# A nanobody against a DUF4340 protein from Runella

The target, a DUF4340 domain-containing protein from Runella or possibly one domain of it, reads: MFSKSKNVAELAAQTSHVQILNPDFGDEILYIEGQPRDYRFDARNGTFKLGEEEILTDHNGQPLKSFTFQPLAWRIFTDTLFGREREETWAEIFFVDSENCLSVIMFNNSSVKELQKLIQPLFYKRKKLSEVVLTMTPESHENTKIKPKATYFIAKFKMEDAMPERIEAFGQYADCNRIYRLDTLTNGAIYHFVADCFYNALAEQEKEEPIIEEFKQAA

The starting binder, a nanobody, reads: EVQLVESGGGLVQPGGSLRLSCAASGFTVSKYYIAWFRQAPGKEREGVSGISLVLDFIYYADSVKGRFTISSDNAKNTVYLQMNSLRPEDTAVYYCARGVLRPGKVLDVENFDYWGKGTLVTVSS

In silico complex, binder last:
């Protein structure tokens, strides 16, 4: 069905024909909507993980000492996730990994505070986070106020300008795809910072199916 | 119910000072991005200043930087705008709003979903 007054359907068809390639490898970016590959920073051990158990290692089999990515979308939010009883502040950052898969890395609390230090300089320079490449490095700390003493890790960030070719390609990809992780979307999230291309699937569903306000306030 | 109520507006002479208050109910101000906007007669609503305690972020429009100070009192669930060295061009209705911080759009009205009714500030000799 085609009509000049229905530009949305025409744009969707044009979008579906666009092949978005990783400019470094020439391969198509792989993504199952709402199901990015799940990376995690393990603050207890200072390791980077794929999923719950796979510790990422270098070519010598040693745990990665740093993790480098170019963000496509992100949010910083406060929510109760993963069966925890307390609210925590989370960063959820989407990127394309070394296997050309749309991926997400999550971290919380003190590591979010370290990421926050980058936000204000970027705003004053009028730069998006997607215009930089971030390198995360674990930094060891001790909590000596408990017995026995506990070691924990905070992510530190270094940023560099992204290549213009990658900014353009990944920008086109983000425009053509609904970027989110479905299992971390809840109605209880308090959003603090959101990249423009982050897709809140629950908010879009709520607009189509009105929900009684009293029900939403019951917690 | 989420509500924002502004107060503290009034008539003041050039060079004078006023402190605006934004009292919030239905949510905790320290967990959200709160901003002040203003609208002069015949002009578009423009951003003045914003604060997020979670993000440790404070922003001022160039036109008020150095003269206005945004702050919060979490015990009173209230955000303030201290306005010093007021000028006739600061005359406007001032609004408090709650929203989300987005890249390159620090004070865009589109990112704010709850608004107060406003308080009038008139600066004239």
């Amino acid at each position: 069905m085609f009509s000049k007054s229905k530009n949305v359907a025409e744009l969707a068809a044009q979008t579906s024909h666009v092949q978005i390639l990783n400019p470094d490898f020439g391969d198509e970016i792989l993504y199952i909507e709402g199901q990015p590959r799940d990376y995690r920073f393990d603050a207890r051990n200072g390791t980077f993980k794929l999923g719950e158990e796979e510790i990422l290692t270098d070519h010598n089999g040693q745990p990665l000492k740093s993790f480098t990515f170019q963000p496509l979308a992100w949010r910083i939010f406060t929510d109760t996730l993963f069966g925890r009883e307390r609210e925590e502040t989370w960063a959820e950052i989407f990127f394309v990994d070394s296997e050309n898969c749309l991926s997400v890395i999550m971290f919380n609390n003190s590591s979010v505070k370290e990421l926050q230090k980058l936000i204000q300089p970027l705003f004053y320079k009028r730069k998006k986070l997607s215009e930089v490449v971030l390198t995360m490095t674990p930094e060891s700390h001790e909590n000596t106020k408990i017995k026995p003493k506990a070691t924990y890790f905070i992510a530190k960030f270094k940023m560099e300008d992204a290549m213009p070719e990658r900014i353009e390609a990944f920008g086109q990809y983000a425009d053509c795809n609904r970027i989110y992780r479905l299992d971390t979307l809840t109605n209880g999230a308090i959003y603090h910072f959101v990249a423009d291309c982050f897709y809140n699937a629950l908010a879009e569903q709520e607009k189509e199916e009105p929900i009684i306000e009293e029900f939403k306030q019951a917690a | 119910e989420v509500q924002l109520v502004e107060s503290g507006g009034g008539l003041v002479q050039p060079g004078g000072s006023l402190r605006l208050s934004c009292a919030a109910s239905g949510f905790t101000v320290s967990k959200y991005y709160i901003a002040w906007f203003r609208q002069a007669p015949g002009k578009e609503r423009e951003g003045v200043s914003g604060i997020s305690l979670v993000l440790d972020f404070i922003y001022y429009a160039d036109s008020v930087k150095g003269r206005f100070t945004i702050s919060s009192d979490n015990a009173k669930n209230t955000v303030y705008l201290q306005m010093n060295s007021l000028r006739p061009e600061d005359t406007a209705v001032y609004y408090c709003a709650r929203g989300v911080l987005r890249p390159g759009k620090v004070l865009d009205v589109e990112n704010f979903d709850y608004w107060g009714k406003g308080t009038l500030v008139t600066v004239s000799s």

The site joins a target helix bearing Gln116, Ile119, Gln120, Phe123 and Tyr124 with a strand running from Ile190 to Val194, plus neighbouring strands and loops. The nanobody meets it with all three CDR loops, and its residues are numbered sequentially, without an antibody scheme. Every structure and binding outcome here is computed, and none is measured.

## CDR2 at the helix

The first candidate changes the binder's phenylalanine 57 to threonine. Phe57 rests against Gln120 and Phe123 of the target helix. For binding, the edit is predicted to be strongly detrimental. The model cannot place the binder reliably, so there are no new contacts to read. Threonine is probably too small and polar to cover this surface.

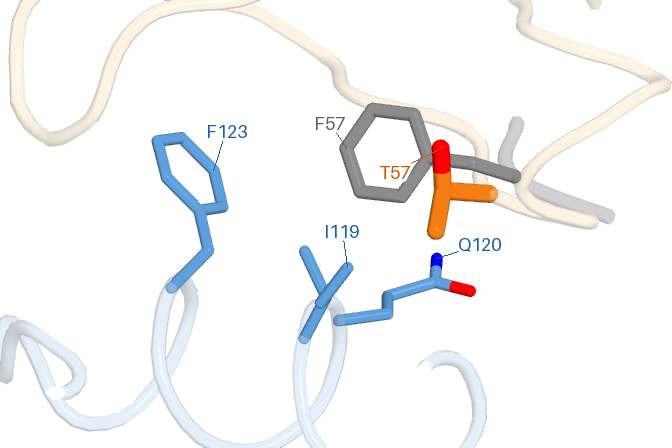
Phenylalanine 57 to threonine near Ile119, Gln120 and Phe123, with the old side chain gray, the new one orange and target residues blue. In every panel, a dashed line is a polar contact in that particular model; the text follows the consensus of the predictions, so the two can differ.

The next candidate changes the same helix-facing residue, phenylalanine 57, to asparagine. Against the current lead, still the starting design, this is predicted to make a much poorer binder. Again no dependable arrangement emerges. An amide could in principle hydrogen bond with Gln120, but it offers Phe123 little nonpolar surface, which may be the shared weakness of both substitutes.

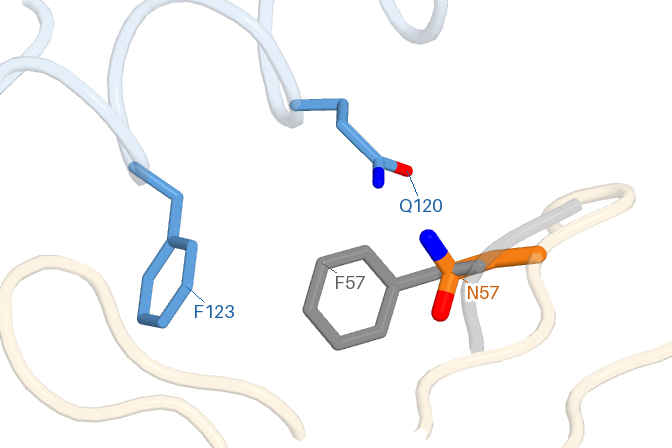
Phenylalanine 57 to asparagine beside the target's Gln120 and Phe123.

## CDR2 and CDR3 along the strand

Three binder edits now come together: leucine 53 to arginine, valine 54 to isoleucine and proline 103 to glycine. Leu53 has no lasting target contact. Val54 touches the target's His192 and makes a backbone hydrogen bond to Gln116, while Pro103 lies against Phe123, Phe193 and Ala195. The modelled complex is likely much tighter, and this candidate becomes the current lead, carrying all three edits forward.

Arg53 also stays clear of the target, and Ile54 keeps valine's contacts. Gly103 trades proline's packing for a backbone-to-backbone hydrogen bond with Val194, and the binder's Val100 loses Phe193. Glycine is flexible and has the amide hydrogen that proline lacks, so it may help CDR3 pair with the strand, though no edit can be credited alone.

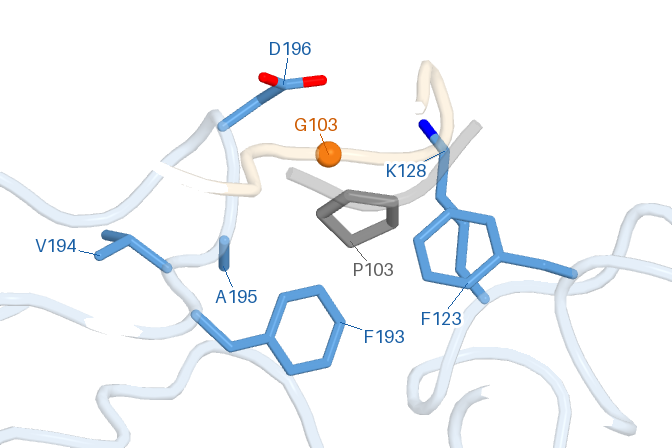
Proline 103 to glycine among the target's Phe123, Lys128 and Phe193 through Asp196.

The following candidate changes leucine 101 to threonine. The binder's Leu101 contacts Phe123 and Phe193 while its backbone pairs with His192 and Val194. The edit produces weaker predicted binding. Thr101 keeps the pairing and Phe123, and adds a hydrogen bond to the His192 backbone, but it loses Phe193. The binder's Lys31 also loses its bond to His192. A new polar bond apparently cannot replace leucine's fit against both rings.

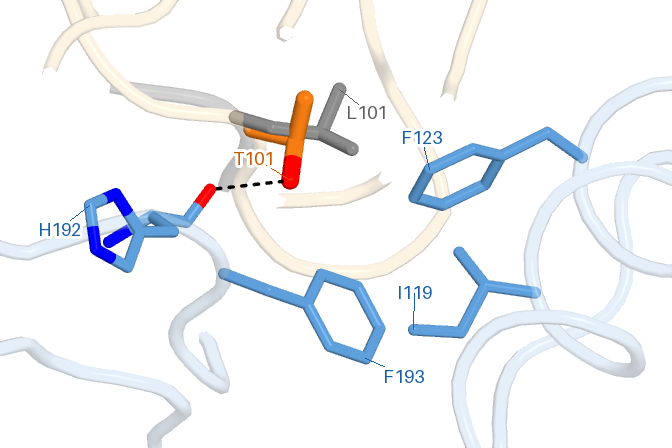
Leucine 101 to threonine with the target's Ile119, Phe123, His192 and Phe193.

Another candidate combines isoleucine 54 to arginine, glycine 103 to leucine and aspartate 108 to alanine. In the current lead, Ile54 meets the target's Gln116 and His192, Gly103 bonds to Val194, and Asp108 has no steady partner. Were the binder to take on these edits, the expected result would be a large loss of binding.

Arg54 hydrogen bonds to Thr89 and His192 but gives up Gln116. Leu103 reaches Phe123 and Phe193 without the Val194 bond, and Ala108 remains uninvolved. Among other shifts, the binder's Ile58 loses its bond to Gln120 and Leu101 leaves Phe123. The larger side chains may displace both loops, but their effects cannot be separated.

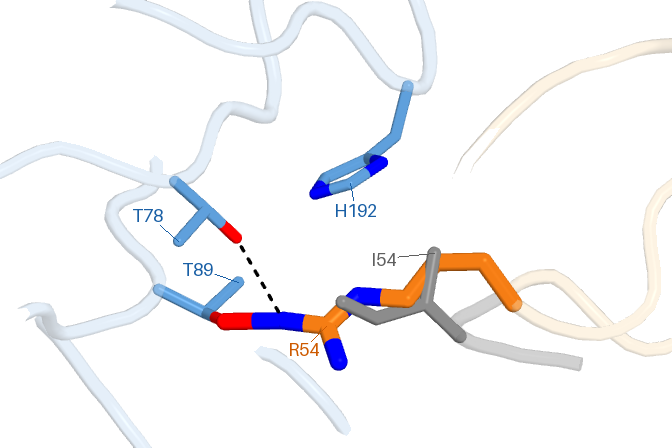
Isoleucine 54 to arginine near the target's Thr78, Thr89 and His192.

Next comes leucine 101 to phenylalanine, at the binder position that touches Phe123 and Phe193 and pairs with the strand. The prediction rates this edit as highly detrimental to binding. Phe101 keeps Phe193 and the Val194 bond and reaches Ile119, but loses Phe123 and the backbone bond with His192. Since both a smaller and a larger residue fare worse, shape seems to matter here as well as hydrophobicity.

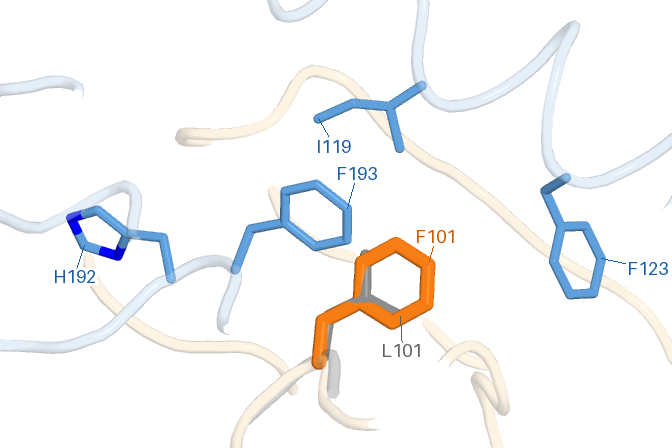
Leucine 101 to phenylalanine among the target's Ile119, Phe123, His192 and Phe193.

A further candidate joins isoleucine 54 to valine, leucine 55 to glutamine and arginine 102 to glutamate. Ile54 meets the target's Gln116 and His192, Leu55 nestles among Ile76, Gln116, His192 and Phe193, and Arg102 lies along Val194 and Asp196. Compared with the current lead, the result is predicted to be a far poorer binder, and its position on the target is unresolved. Valine already occupies position 54 in the starting design, so suspicion falls on a polar glutamine in a largely nonpolar niche, or on glutamate repelling Asp196. Neither is tested alone.

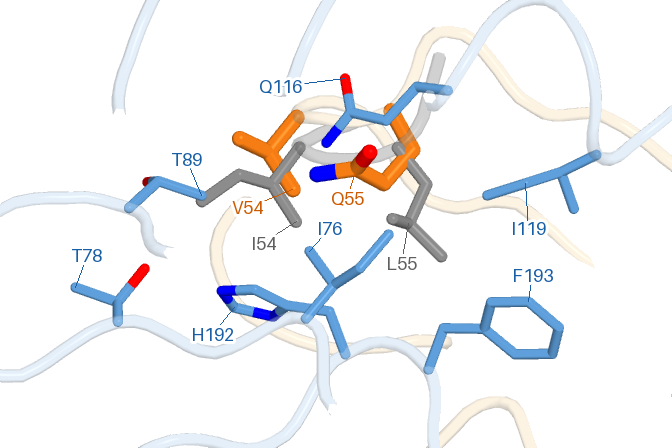
Leucine 55 to glutamine and isoleucine 54 to valine, overlaid on the earlier design's pose near the target's Ile76, Gln116, Ile119, His192 and Phe193.

The next edit is glycine 103 to histidine, replacing the binder residue whose backbone bonds with Val194. The computed complex is likely looser than with the current lead. His103 touches the target's Trp74 and Lys128, but the Val194 bond disappears and the binder's Leu55 loses Phe193. Making room for a side chain may pull the loop off the strand.

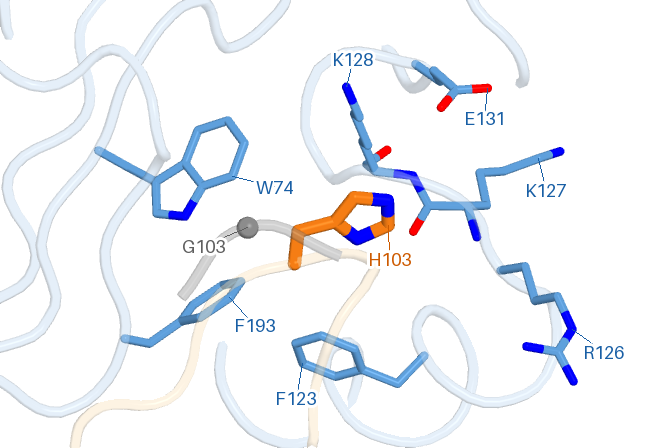
Glycine 103 to histidine near the target's Trp74, Phe123, Lys128 and Phe193.

## The strand from Ile190 onward

This candidate carries tyrosine 32 to tryptophan, leucine 101 to isoleucine and arginine 102 to phenylalanine. The binder's Tyr32 leans on Ile190, Leu101 meets both target phenylalanines and the strand backbone, and Arg102 contacts Val194 and Asp196. Together the edits produce much weaker predicted binding. No trustworthy placement is found, so contacts cannot explain the result. Isoleucine's branching near the backbone might suit position 101 poorly, but any of the three could be responsible.

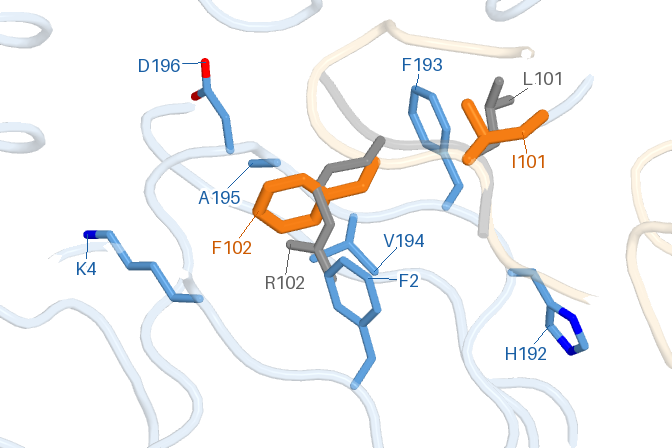
Leucine 101 to isoleucine and arginine 102 to phenylalanine near the target's His192 through Asp196.

## CDR2 between helix and strand

Now a candidate changes leucine 55 to methionine. The binder's Leu55 sits among the target's Ile76, Gln116, His192 and Phe193. Were the binder to adopt this edit, the predicted result would be an improvement in binding, so it is kept and this candidate becomes the current lead. Met55 retains all those neighbours and adds Ile119, which the binder's Phe57 stops touching. A longer, flexible, nonpolar chain probably fills the space between helix and strand more fully.

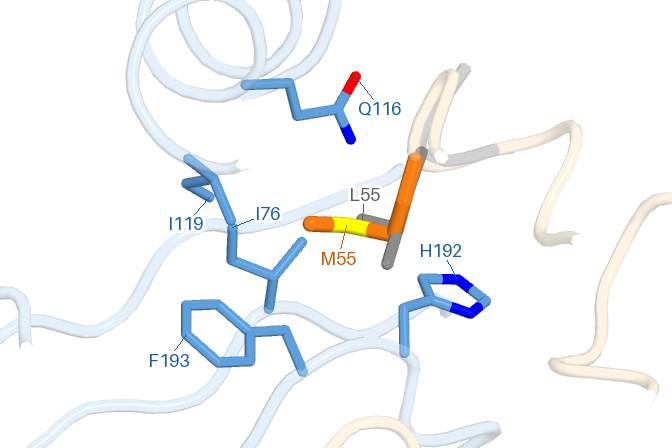
Leucine 55 to methionine among the target's Ile76, Gln116, Ile119, His192 and Phe193.

The following edit is phenylalanine 57 to isoleucine, where the binder's ring meets Gln120 and Phe123. For binding, it is predicted to be about neutral, and the current lead stays. Ile57 touches only Phe123. The binder's Ile54, Ile58 and Gly103 lose backbone hydrogen bonds, while Tyr59 gains a bond to Arg126, Arg102 gains one to the Ala195 backbone, and Lys31 reaches Ile190. These changes may offset each other. Set beside threonine and asparagine, isoleucine suggests that position 57 needs nonpolar bulk more than an aromatic ring.

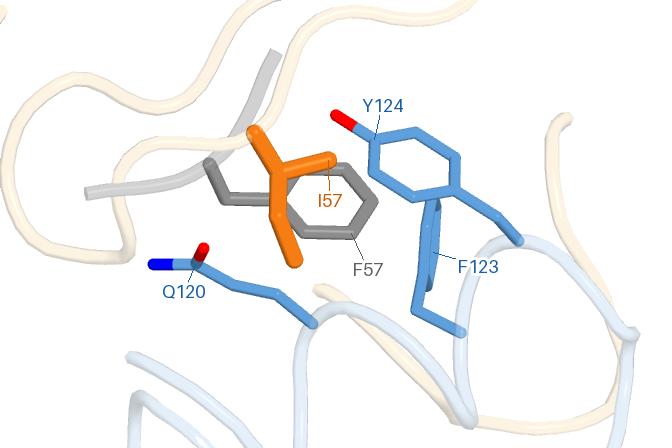
Phenylalanine 57 to isoleucine beside the target's Gln120, Phe123 and Tyr124.

## The loops around the strand

Another candidate changes tyrosine 32 to serine, at the CDR1 position that leans on the target's Ile190. Against the current lead, this is expected to leave a poorer binder. Ser32 makes no lasting target contact, and the binder's Val100 loses Val194. Serine is probably too short to cover Ile190, and the ring may also support CDR3.

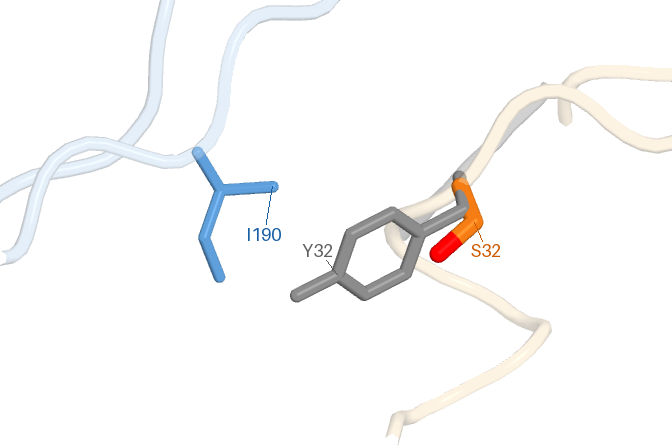
Tyrosine 32 to serine next to the target's Ile190.

Then comes isoleucine 54 to tryptophan, replacing the binder residue that touches His192 and bonds to Gln116. The modelled complex is likely far looser. Trp54 contacts Thr89 and His192 and hydrogen bonds to the latter, but loses Gln116. The binder's Asp56 and Arg102 gain hydrogen bonds, yet Lys31 loses its salt bridge with Glu87, and Phe57 and Ile58 both let go of Gln120. As may happen with arginine, a large side chain here seems to shift CDR2 along the helix.

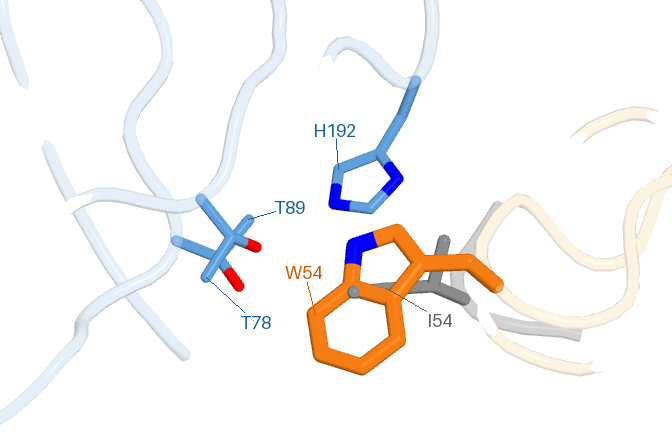
Isoleucine 54 to tryptophan near the target's Thr78, Thr89 and His192.

A candidate also changes glycine 103 to threonine, again at the binder's backbone link to Val194. This edit produces weaker predicted binding. Thr103 touches the target's Lys128 and Phe193, and the binder's Arg102 gains a bond to the Ala195 backbone, but the Val194 bond is gone. Proline, leucine and histidine also lack that bond, which suggests that even a modest side chain hinders the loop's approach.

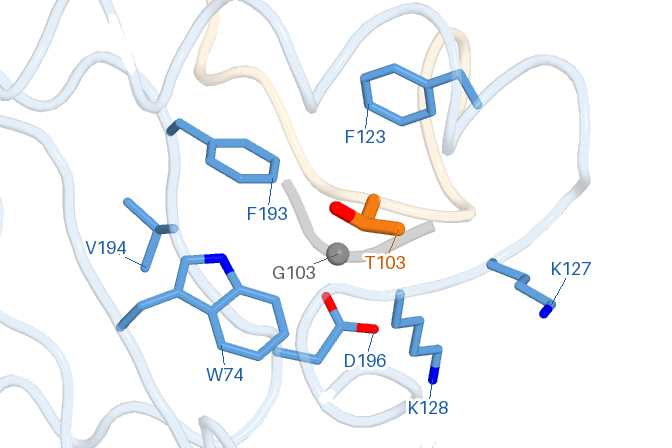
Glycine 103 to threonine near the target's Lys128, Phe193, Val194 and Asp196.

## The whole interface

The best design overall carries leucine 53 to arginine, valine 54 to isoleucine, leucine 55 to methionine and proline 103 to glycine. It is predicted to bind far better than the starting design, with moderate confidence in the modelled interface.

Its sequence is: EVQLVESGGGLVQPGGSLRLSCAASGFTVSKYYIAWFRQAPGKEREGVSGISRIMDFIYYADSVKGRFTISSDNAKNTVYLQMNSLRPEDTAVYYCARGVLRGGKVLDVENFDYWGKGTLVTVSS

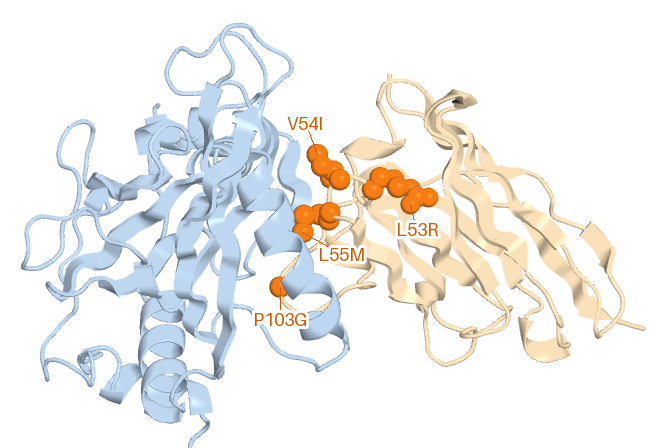
The final complex, with the target pale blue, the binder pale orange and side chains that differ from the start as orange spheres.

The predictions favor a binder that covers the target's nonpolar patch while pairing its backbone with the strand. In CDR2, that means a medium-sized aliphatic residue at 54 against His192, methionine at 55 between helix and strand, and phenylalanine or isoleucine at 57 against Phe123. In CDR3, they favor leucine at 101, touching Phe123 and Phe193, and glycine at 103, with both backbones bonded to Val194. In CDR1, Tyr32 covers Ile190, and Lys31, though never varied, supplies a salt bridge to Glu87.

They disfavor small polar residues at 32, 57 and 101, bulky ones at 54 and 101, and every side chain tried at 103. Extra hydrogen bonds do not appear to pay here when they cost the close fit of these positions.